# Substitutions in a minibinder against a Porphyromonas LytTR-type protein

The target is an HTH LytTR-type domain-containing protein from Porphyromonas.

Target sequence: MVVYKKSCHKEYMIVDFYDQICCLLGDSHRVYIIYNDFTVRSLPLSIEIAQEITRKFYFERINYYTIINTRYFQRVKSCRMLELKNGMKFKVSRRKWHLFKE

Starting minibinder sequence: QRSPRDELRELYARLAFALFEILDSKDEDIEEEIERRLEPQFEALDSKGASVAEKIKALKKIVKIFKEVLAEFERRKQ

This is the structural model for those sequences.
Amino acid sequence: MVVYKKSCHKEYMIVDFYDQICCLLGDSHRVYIIYNDFTVRSLPLSIEIAQEITRKFYFERINYYTIINTRYFQRVKSCRMLELKNGMKFKVSRRKWHLFKE
Amino acid sequence: QRSPRDELRELYARLAFALFEILDSKDEDIEEEIERRLEPQFEALDSKGASVAEKIKALKKIVKIFKEVLAEFERRKQ
């Protein structure tokens, strides 16, 4: 047990940790964690659980399969396309598009 | 006094913290052990129609397993 569990004491470290993740991608019952250096890790949990875990950080679920870290948002393009600073592109659902459109 | 929804939210926050500890370790043995022990519990958490009480029970078990695995691996390194 390295980290203080019941307070905000480690909150700065945990925020910095989650800020290294640019997006989370769901497939079946796994979520794939894409880091800013393109390293990939996975966890045996649903994207719905991932959404709850990242709720207090700068993440936004933009479609059925995709949660992005909004700190990596770069621009939107036509046809509900969103681009991250690392060049990754995703389709944004009609329901979530209002969060990004001009 | 906390509502069940508030307790659920707190448990997800604890899970976020536990996941930080595991992923920050970059230890494949810990990750494999966590995956093996936790996959059934994540499935239970995701089960269709699970009540708030059932989700709380599953999350408490998940957090407990995280703590047990981390403690076990920390002792091995000493």
């Amino acid at each position: 047990m390295v980290v203080y569990k019941k307070s905000c004491h480690k909150e700065y470290m945990i925020v910095d940790f989650y800020d290294q993740i640019c997006c989370l991608l769901g497939d079946s019952h796994r979520v794939y964690i894409i880091y800013n250096d393109f390293t990939v890790r996975s966890l045996p949990l649903s994207i719905e659980i991932a959404q709850e875990i990242t709720r207090k950080f700068y993440f936004e679920r933009i479609n059925y399969y995709t949660i992005i870290n909004t700190r990596y948002f770069q621009r939107v393009k036509s046809c509900r396309m969103l681009e991250l600073k690392n060049g990754m592109k995703f389709k944004v659902s009609r329901r979530k598009w209002h969060l990004f459109k001009e | 006094q906390r509502s069940p929804r508030d307790e659920l939210r707190e448990l997800y926050a604890r899970l976020a913290f536990a996941l930080f500890e595991i992923l920050d370790s970059k230890d494949e043995d810990i990750e494999e052990e966590i995956e093996r022990r936790l996959e059934p519990q994540f499935e239970a958490l995701d089960s269709k129609g699970a009540s708030v009480a059932e989700k709380i029970k599953a999350l408490k078990k998940i957090v407990k397993i995280f703590k047990e695995v981390l403690a076990e691996f920390e002792r091995r390194k000493q």

All structures and binding effects described here are computed, and none has been tested by experiment.

1. The first candidate changes binder tyrosine 12 to glutamate and leucine 15 to tyrosine in helix 1, and loop lysine 26 to serine. Tyr12 rests against target Glu52 and Leu15 against target Ile53, while Lys26 grazes target Arg41. The variant's predicted grip on the target loosens sharply. No reliable bound arrangement emerges, so disturbed packing along the target helix is only a possible cause. The starting design remains the parent.

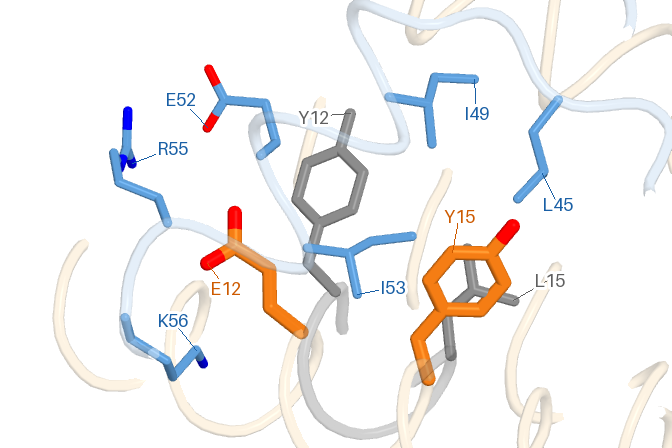
Tyrosine 12 to glutamate and leucine 15 to tyrosine, with old side chains gray, new ones orange, and target Leu45, Ile49, Glu52 and Ile53 among the residues in blue. In every panel, a dashed line is a polar contact in that particular model; the text follows the consensus of the predictions, so the two can differ.

2. Binder phenylalanine 20, which lies in helix 1 against target Met13, Ile14 and Phe17, is changed to alanine. Tighter binding is computed for this substitution. Of those partners, Ala20 keeps only target Phe17. A gain despite lost contacts suggests that the ring crowds this surface and that a small side chain lets the helices settle together. This candidate becomes the parent.

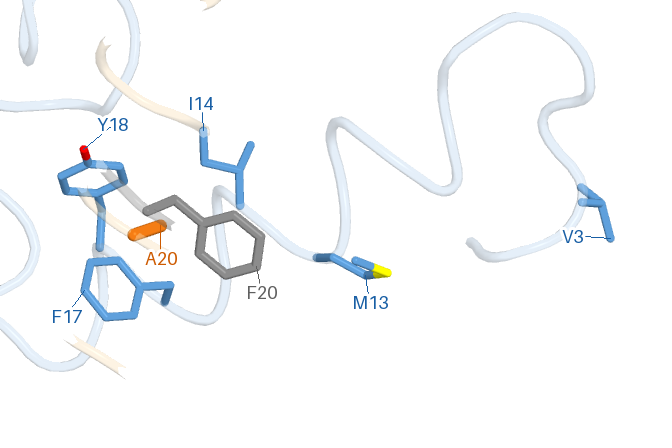
Phenylalanine 20 to alanine, with target Met13, Ile14, Phe17 and Tyr18.

3. In binder helix 2, glutamate 35 to valine replaces a residue that forms a salt bridge with target Arg30 and touches target Pro44. With this substitution, the binder is expected to bind less strongly. Val35 still meets the proline but cannot pair with the arginine, and binder Phe42 loses target Ile49. The missing charge pair is the likely cause, and Glu35 is retained.

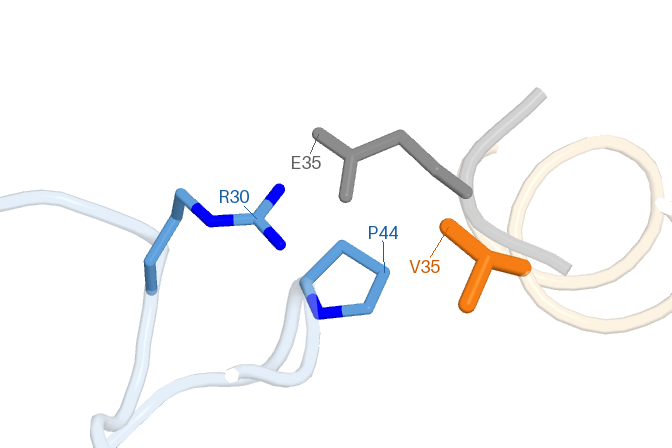
Glutamate 35 to valine, with target Arg30 and Pro44.

4. This candidate combines glutamate 32 to arginine and isoleucine 34 to valine in binder helix 2 with phenylalanine 73 to histidine in helix 3. None of the original residues has a lasting contact with the target. In silico, affinity is about on par with the parent. The new side chains also stay off the interface, which probably explains the tolerance. The parent is unchanged.

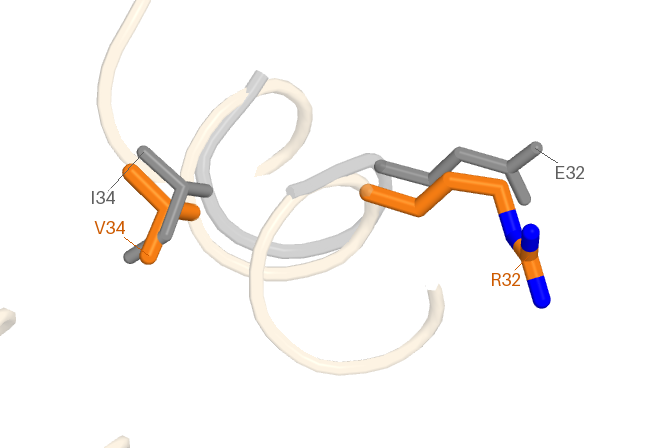
Glutamate 32 to arginine and isoleucine 34 to valine, with no target residue near enough to draw.

5. Binder helix 1 receives tyrosine 12 to histidine, alanine 16 to valine and aspartate 24 to valine. Tyr12 contacts target Glu52, Ala16 sits against target Tyr18 and hydrogen-bonds to it through the backbone, and Asp24 touches target Phe17. The modelled grip loosens greatly, and the binder cannot be placed with confidence. Branched valine may be too bulky beside target Tyr18, but its effect is not isolated. The parent is kept.

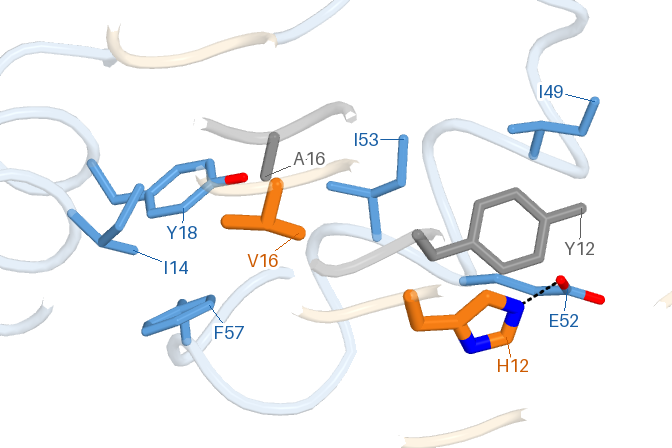
Alanine 16 to valine and tyrosine 12 to histidine, with target Ile14, Tyr18, Glu52 and Ile53.

6. The binder substitutions are aspartate 24 to methionine in helix 1, isoleucine 34 to valine and glutamate 43 to arginine in helix 2, and isoleucine 56 to valine in helix 3. Only Asp24 has a steady partner, target Phe17. The calculation gives tighter binding. Met24 keeps that partner, and Arg43 reaches target His29. Binder Ala16, Ala20 and Glu21 gain target Ile53, Tyr18 and Lys10, respectively, while binder Phe17 and Leu23 lose their packing against target Lys10 and Arg41. Methionine plausibly suits an aromatic neighbor better than a carboxylate does, although the credit belongs to the whole set. All four substitutions carry forward.

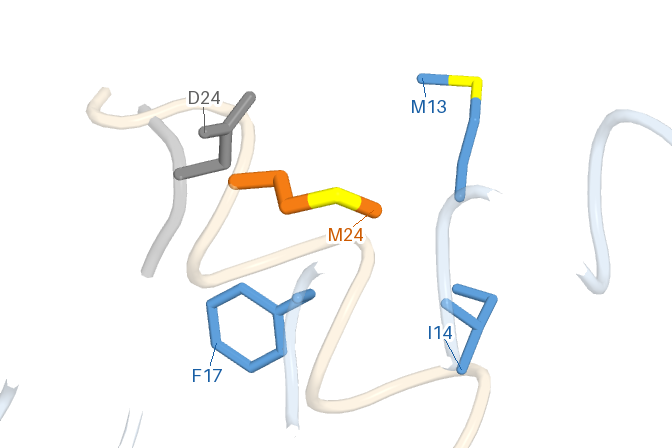
Aspartate 24 to methionine, with target Met13, Ile14 and Phe17.

7. Alanine 13 to aspartate, phenylalanine 17 to glutamate and leucine 19 to valine all fall in binder helix 1. In the parent, Ala13 touches target Lys56, binder Phe17 meets target Glu11 and Ile14, and Leu19 lies against target Leu43 and Ile53. So edited, the binder is predicted to bind more strongly. Asp13 forms salt bridges with target Arg55 and Lys56, and Glu17 pairs with target Lys10 while still touching Ile14. Val19 retains only target Leu43. Binder Leu23 regains its packing against target Arg41, and binder Glu21 stops packing against target Lys10. Matching acidic side chains to basic ones is a likely benefit, though no substitution is tested alone. All three enter the parent.

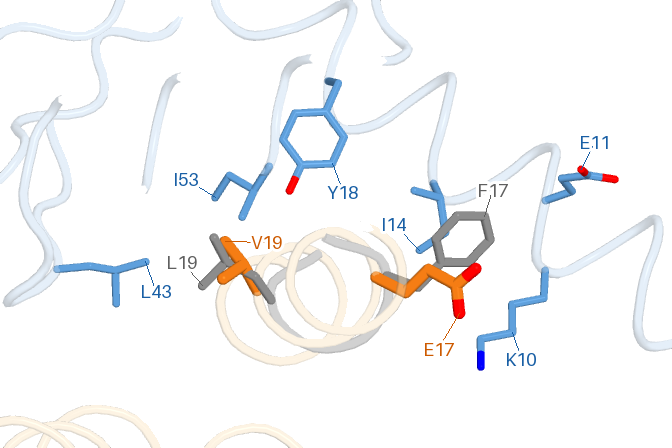
Leucine 19 to valine and phenylalanine 17 to glutamate, with target Lys10, Glu11, Ile14, Leu43 and Ile53.

8. Arginine 14 to lysine alters a position in binder helix 1 that makes no persistent target contact. Computed affinity stays roughly level with the parent. Lysine keeps the positive charge and likewise finds no partner, consistent with the lack of effect. The parent keeps Arg14.

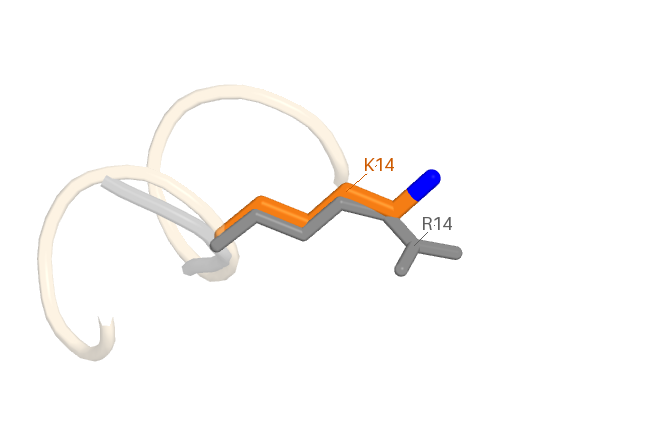
Arginine 14 to lysine, with no target residue within drawing distance.

9. Binder aspartate 46, in helix 2, is changed to proline. The aspartate hydrogen-bonds to target Ser46 and leans on target Ile49. The predicted grip loosens. Pro46 holds neither contact, and binder Glu39 and Phe42 lose target Pro44 and Ile49, respectively, although binder Tyr12 gains target Ile53 and binder Leu38 gains target Pro44. Besides removing the hydrogen bond, proline may distort the helix and shift its neighbors. The substitution is dropped.

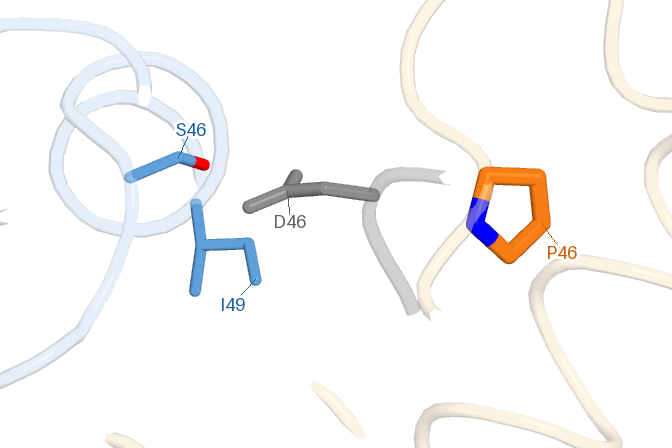
Aspartate 46 to proline, with target Ser46 and Ile49.

10. This candidate carries glutamate 17 to lysine and valine 19 to isoleucine in binder helix 1, plus lysine 57 to arginine and leucine 59 to isoleucine in helix 3. Glu17 pairs with target Lys10 and touches target Ile14, Val19 contacts target Leu43, and the helix 3 residues lie off the interface. Weaker binding is computed. Lys17 switches its salt bridge to target Glu11, Ile19 keeps target Leu43, and binder Leu23 loses its packing against target Arg41. A positive charge beside target Lys10 may cost more than the new pairing returns, but the other changes could contribute. The parent stands.

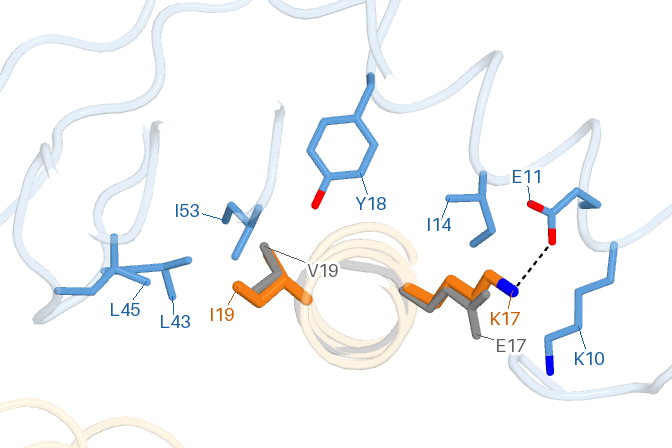
Valine 19 to isoleucine and glutamate 17 to lysine, with target Lys10, Glu11, Ile14 and Leu43.

11. Binder helix 1 takes leucine 15 to glutamate, alanine 16 to threonine, glutamate 17 to tyrosine and glutamate 21 to tyrosine. Leu15 and Ala16 adjoin target Ile53, Ala16 also engages target Tyr18, and both original glutamates form salt bridges with target Lys10. With these changes, the binder is expected to bind far less strongly. There is no dependable model of the new contacts. A charge against a hydrophobic patch and the removal of the lysine's acidic partners are both plausible causes. None of the changes is kept.

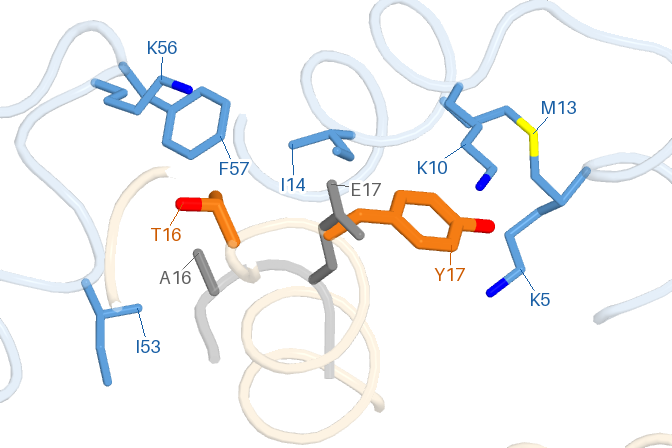
Glutamate 17 to tyrosine and alanine 16 to threonine, with target Lys10, Ile14, Ile53 and Phe57.

12. Valine 19 to isoleucine and glutamate 21 to methionine in binder helix 1 accompany glutamate 35 to aspartate in helix 2. Val19 touches target Leu43, Glu21 pairs with target Lys10, and Glu35 engages target Arg30 and Pro44. In silico, affinity is about equal to the parent's. Ile19 and Asp35 preserve their predecessors' contacts, Met21 only brushes target Lys10 and Ile14, and binder Leu23 loses its packing against target Arg41 and Leu43. Unlike the earlier valine, aspartate maintains the salt bridge at binder position 35, suggesting that charge matters more there than length. The parent is retained.

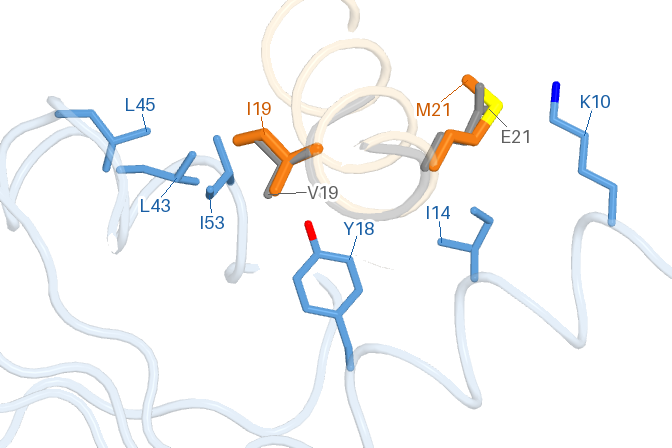
Valine 19 to isoleucine and glutamate 21 to methionine, with target Lys10, Ile14, Tyr18 and Leu43.

13. The binder changes are alanine 20 to tryptophan in helix 1, loop lysine 26 to glutamate, and phenylalanine 42 to leucine in helix 2. Ala20 nestles among target Ile14, Phe17 and Tyr18, Lys26 skims target Arg41, and Phe42 covers target Pro44, Leu45 and Ile49. The grip is predicted to loosen. Trp20 adds target Lys10 and Met13 but loses Tyr18, while Glu26 remains peripheral. Leu42 holds only target Pro44, which binder Glu39 no longer reaches. Crowding at position 20 would agree with candidate 2, though reduced coverage at position 42 may also matter. The candidate is set aside.

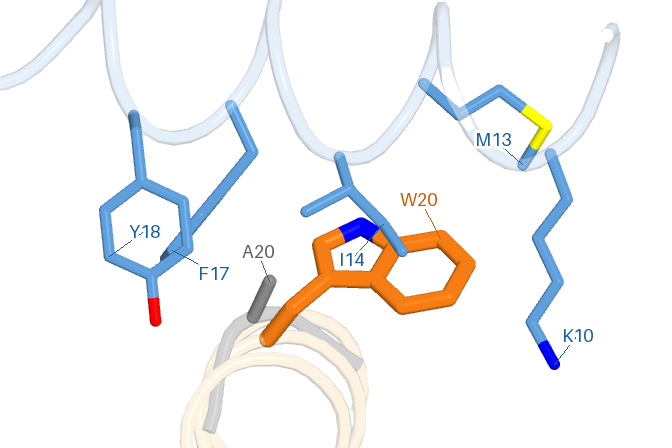
Alanine 20 to tryptophan, with target Lys10, Met13, Ile14, Phe17 and Tyr18.

14. Tyrosine 12 to tryptophan, leucine 15 to methionine and methionine 24 to isoleucine replace binder helix 1 residues that contact target Glu52, Ile53 and Phe17, respectively. The computed result is weaker binding. Those contacts persist and Trp12 adds target Ile49 and Ile53, while binder Arg9 loses target Arg55. The contacts do not readily explain the decline. The parent is unchanged.

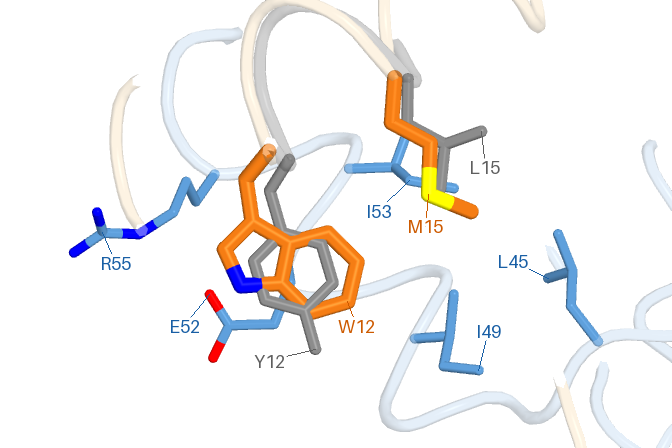
Tyrosine 12 to tryptophan and leucine 15 to methionine, with target Ile49, Glu52, Ile53 and Arg55.

15. Glutamine 1 to histidine changes the binder's N-terminal residue, which has no steady partner on the target. The edited binder is predicted to bind about as strongly as the parent. His1 also makes no lasting contact, so this terminus probably contributes little. The substitution is not adopted.

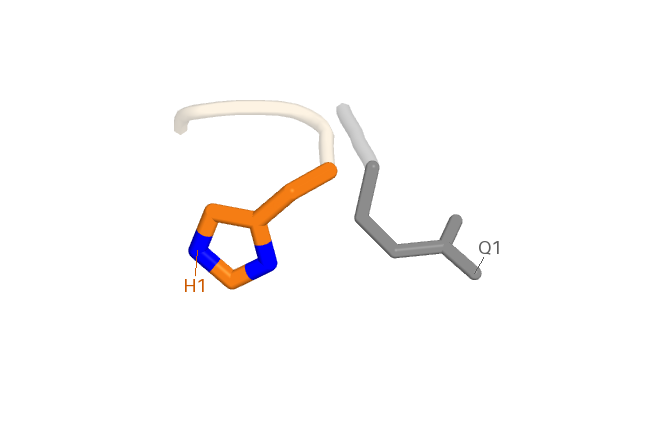
Glutamine 1 to histidine, with no target residue close enough to show.

16. Leucine 15 to phenylalanine in binder helix 1 joins glutamate 31 to valine and leucine 45 to glutamate in helix 2. Leu15 touches target Ile53, Glu31 forms a salt bridge with target Arg41, and binder Leu45 rests on target Ile49. In silico, affinity declines steeply relative to the parent. Phe15 spreads across target Leu45, Ile49 and Ile53, but Val31 makes only glancing contacts and Glu45 has no steady one. Binder Glu39 and Phe42 lose target Pro44 and Ile49, respectively, and the hydrogen bond from binder Asp46 to target Ser46 disappears. Helix 2 seems to disengage, perhaps through lost anchors, the bulkier ring, or both. The parent is kept.

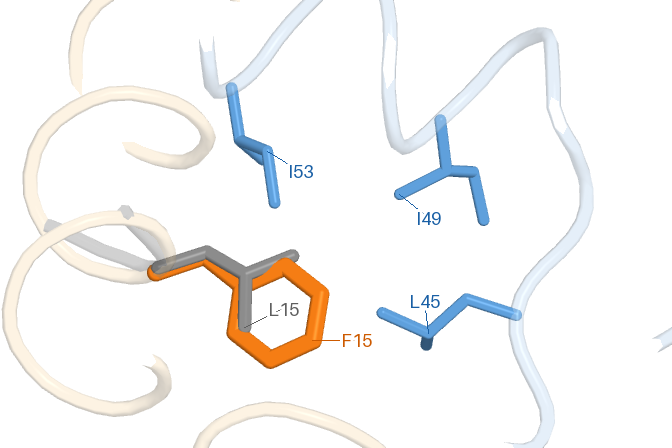
Leucine 15 to phenylalanine, with target Leu45, Ile49 and Ile53.

17. Glutamate 21 to leucine in binder helix 1 is combined with isoleucine 30 to alanine and glutamate 33 to glutamine in helix 2. Glu21 pairs with target Lys10, and the other two lack stable target contacts. The modelled grip tightens. Leu21 trades the salt bridge for packing against target Ile14, while Ala30 and Gln33 stay off the interface. With binder Glu17 available to pair with the lysine, a nonpolar contact may be worth more here. The effect is not isolated, however, and candidate 12, with a loosely placed methionine there, shows no gain. All three substitutions carry forward.

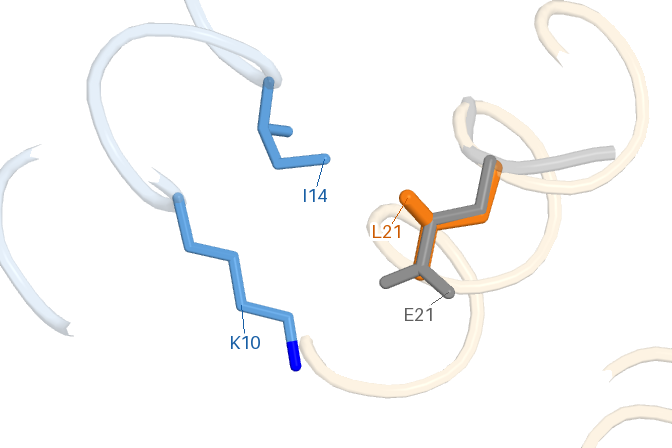
Glutamate 21 to leucine, with target Lys10 and Ile14.

18. Binder leucine 15, which meets target Ile53 from helix 1, is changed to isoleucine. Computed binding is essentially unaltered. Ile15 preserves the contact, and binder Val34 picks up target Pro44. An aliphatic side chain of the same size apparently serves equally well. The parent keeps Leu15.

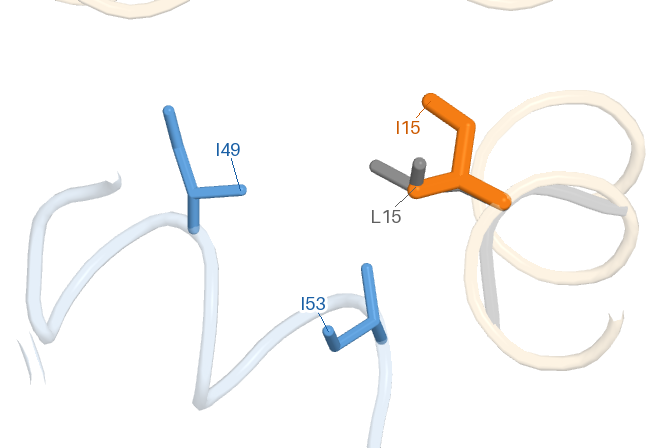
Leucine 15 to isoleucine, with target Ile49 and Ile53.

The best design overall is candidate 17, which also inherits the substitutions of candidates 2, 6 and 7. Its interface is modelled with confidence, and it is predicted to bind far more strongly than the starting design.

Final sequence: QRSPRDELRELYDRLAEAVALILMSKDEDAEEQVERRLEPQFRALDSKGASVAEKVKALKKIVKIFKEVLAEFERRKQ

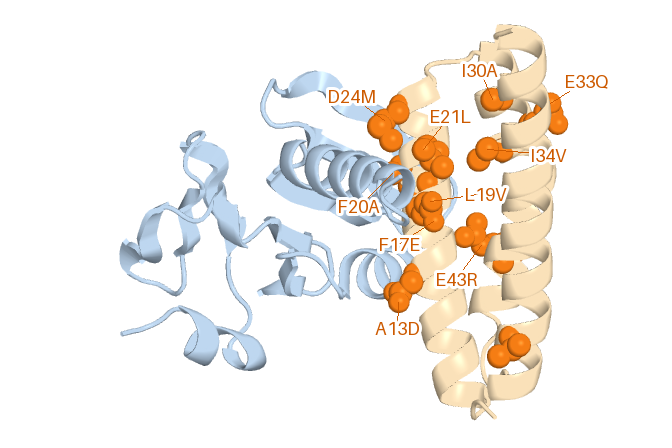
The final complex, with the target pale blue, the binder pale orange and side chains that differ from the start as orange spheres.

Against this target, the predictions favor two contacting helices with a closely fitted nonpolar center and complementary charges around it. On binder helix 1, they favor alanine at position 20 and, less certainly, at 16, both beside target Tyr18. Binder position 15 takes leucine or isoleucine against target Ile53, and binder Tyr12 is retained against target Glu52. Nonpolar binder residues Val19, Leu21, Leu23 and Met24 together cover target Met13, Ile14, Phe17, Leu43 and Ile53. On helix 2, binder Phe42 and Leu45 cover the patch formed by target Pro44, Leu45 and Ile49.

Around this center, the favored design places acidic side chains at binder positions 13, 17, 31 and 35, opposite target Arg55, Lys10, Arg41 and Arg30, respectively. Binder Asp46 hydrogen-bonds to target Ser46, and binder Arg43 meets target His29.

Among single substitutions, the predictions disfavor a bulky ring at binder position 20, loss of the acid at 35 and proline at 46. With less certainty, because the changes come in groups, they also disfavor replacing Tyr12, enlarging Ala16, aromatic or charged residues at 15, lysine at 17, loss of the acid at 31, a smaller side chain at 42 and a charge at 45.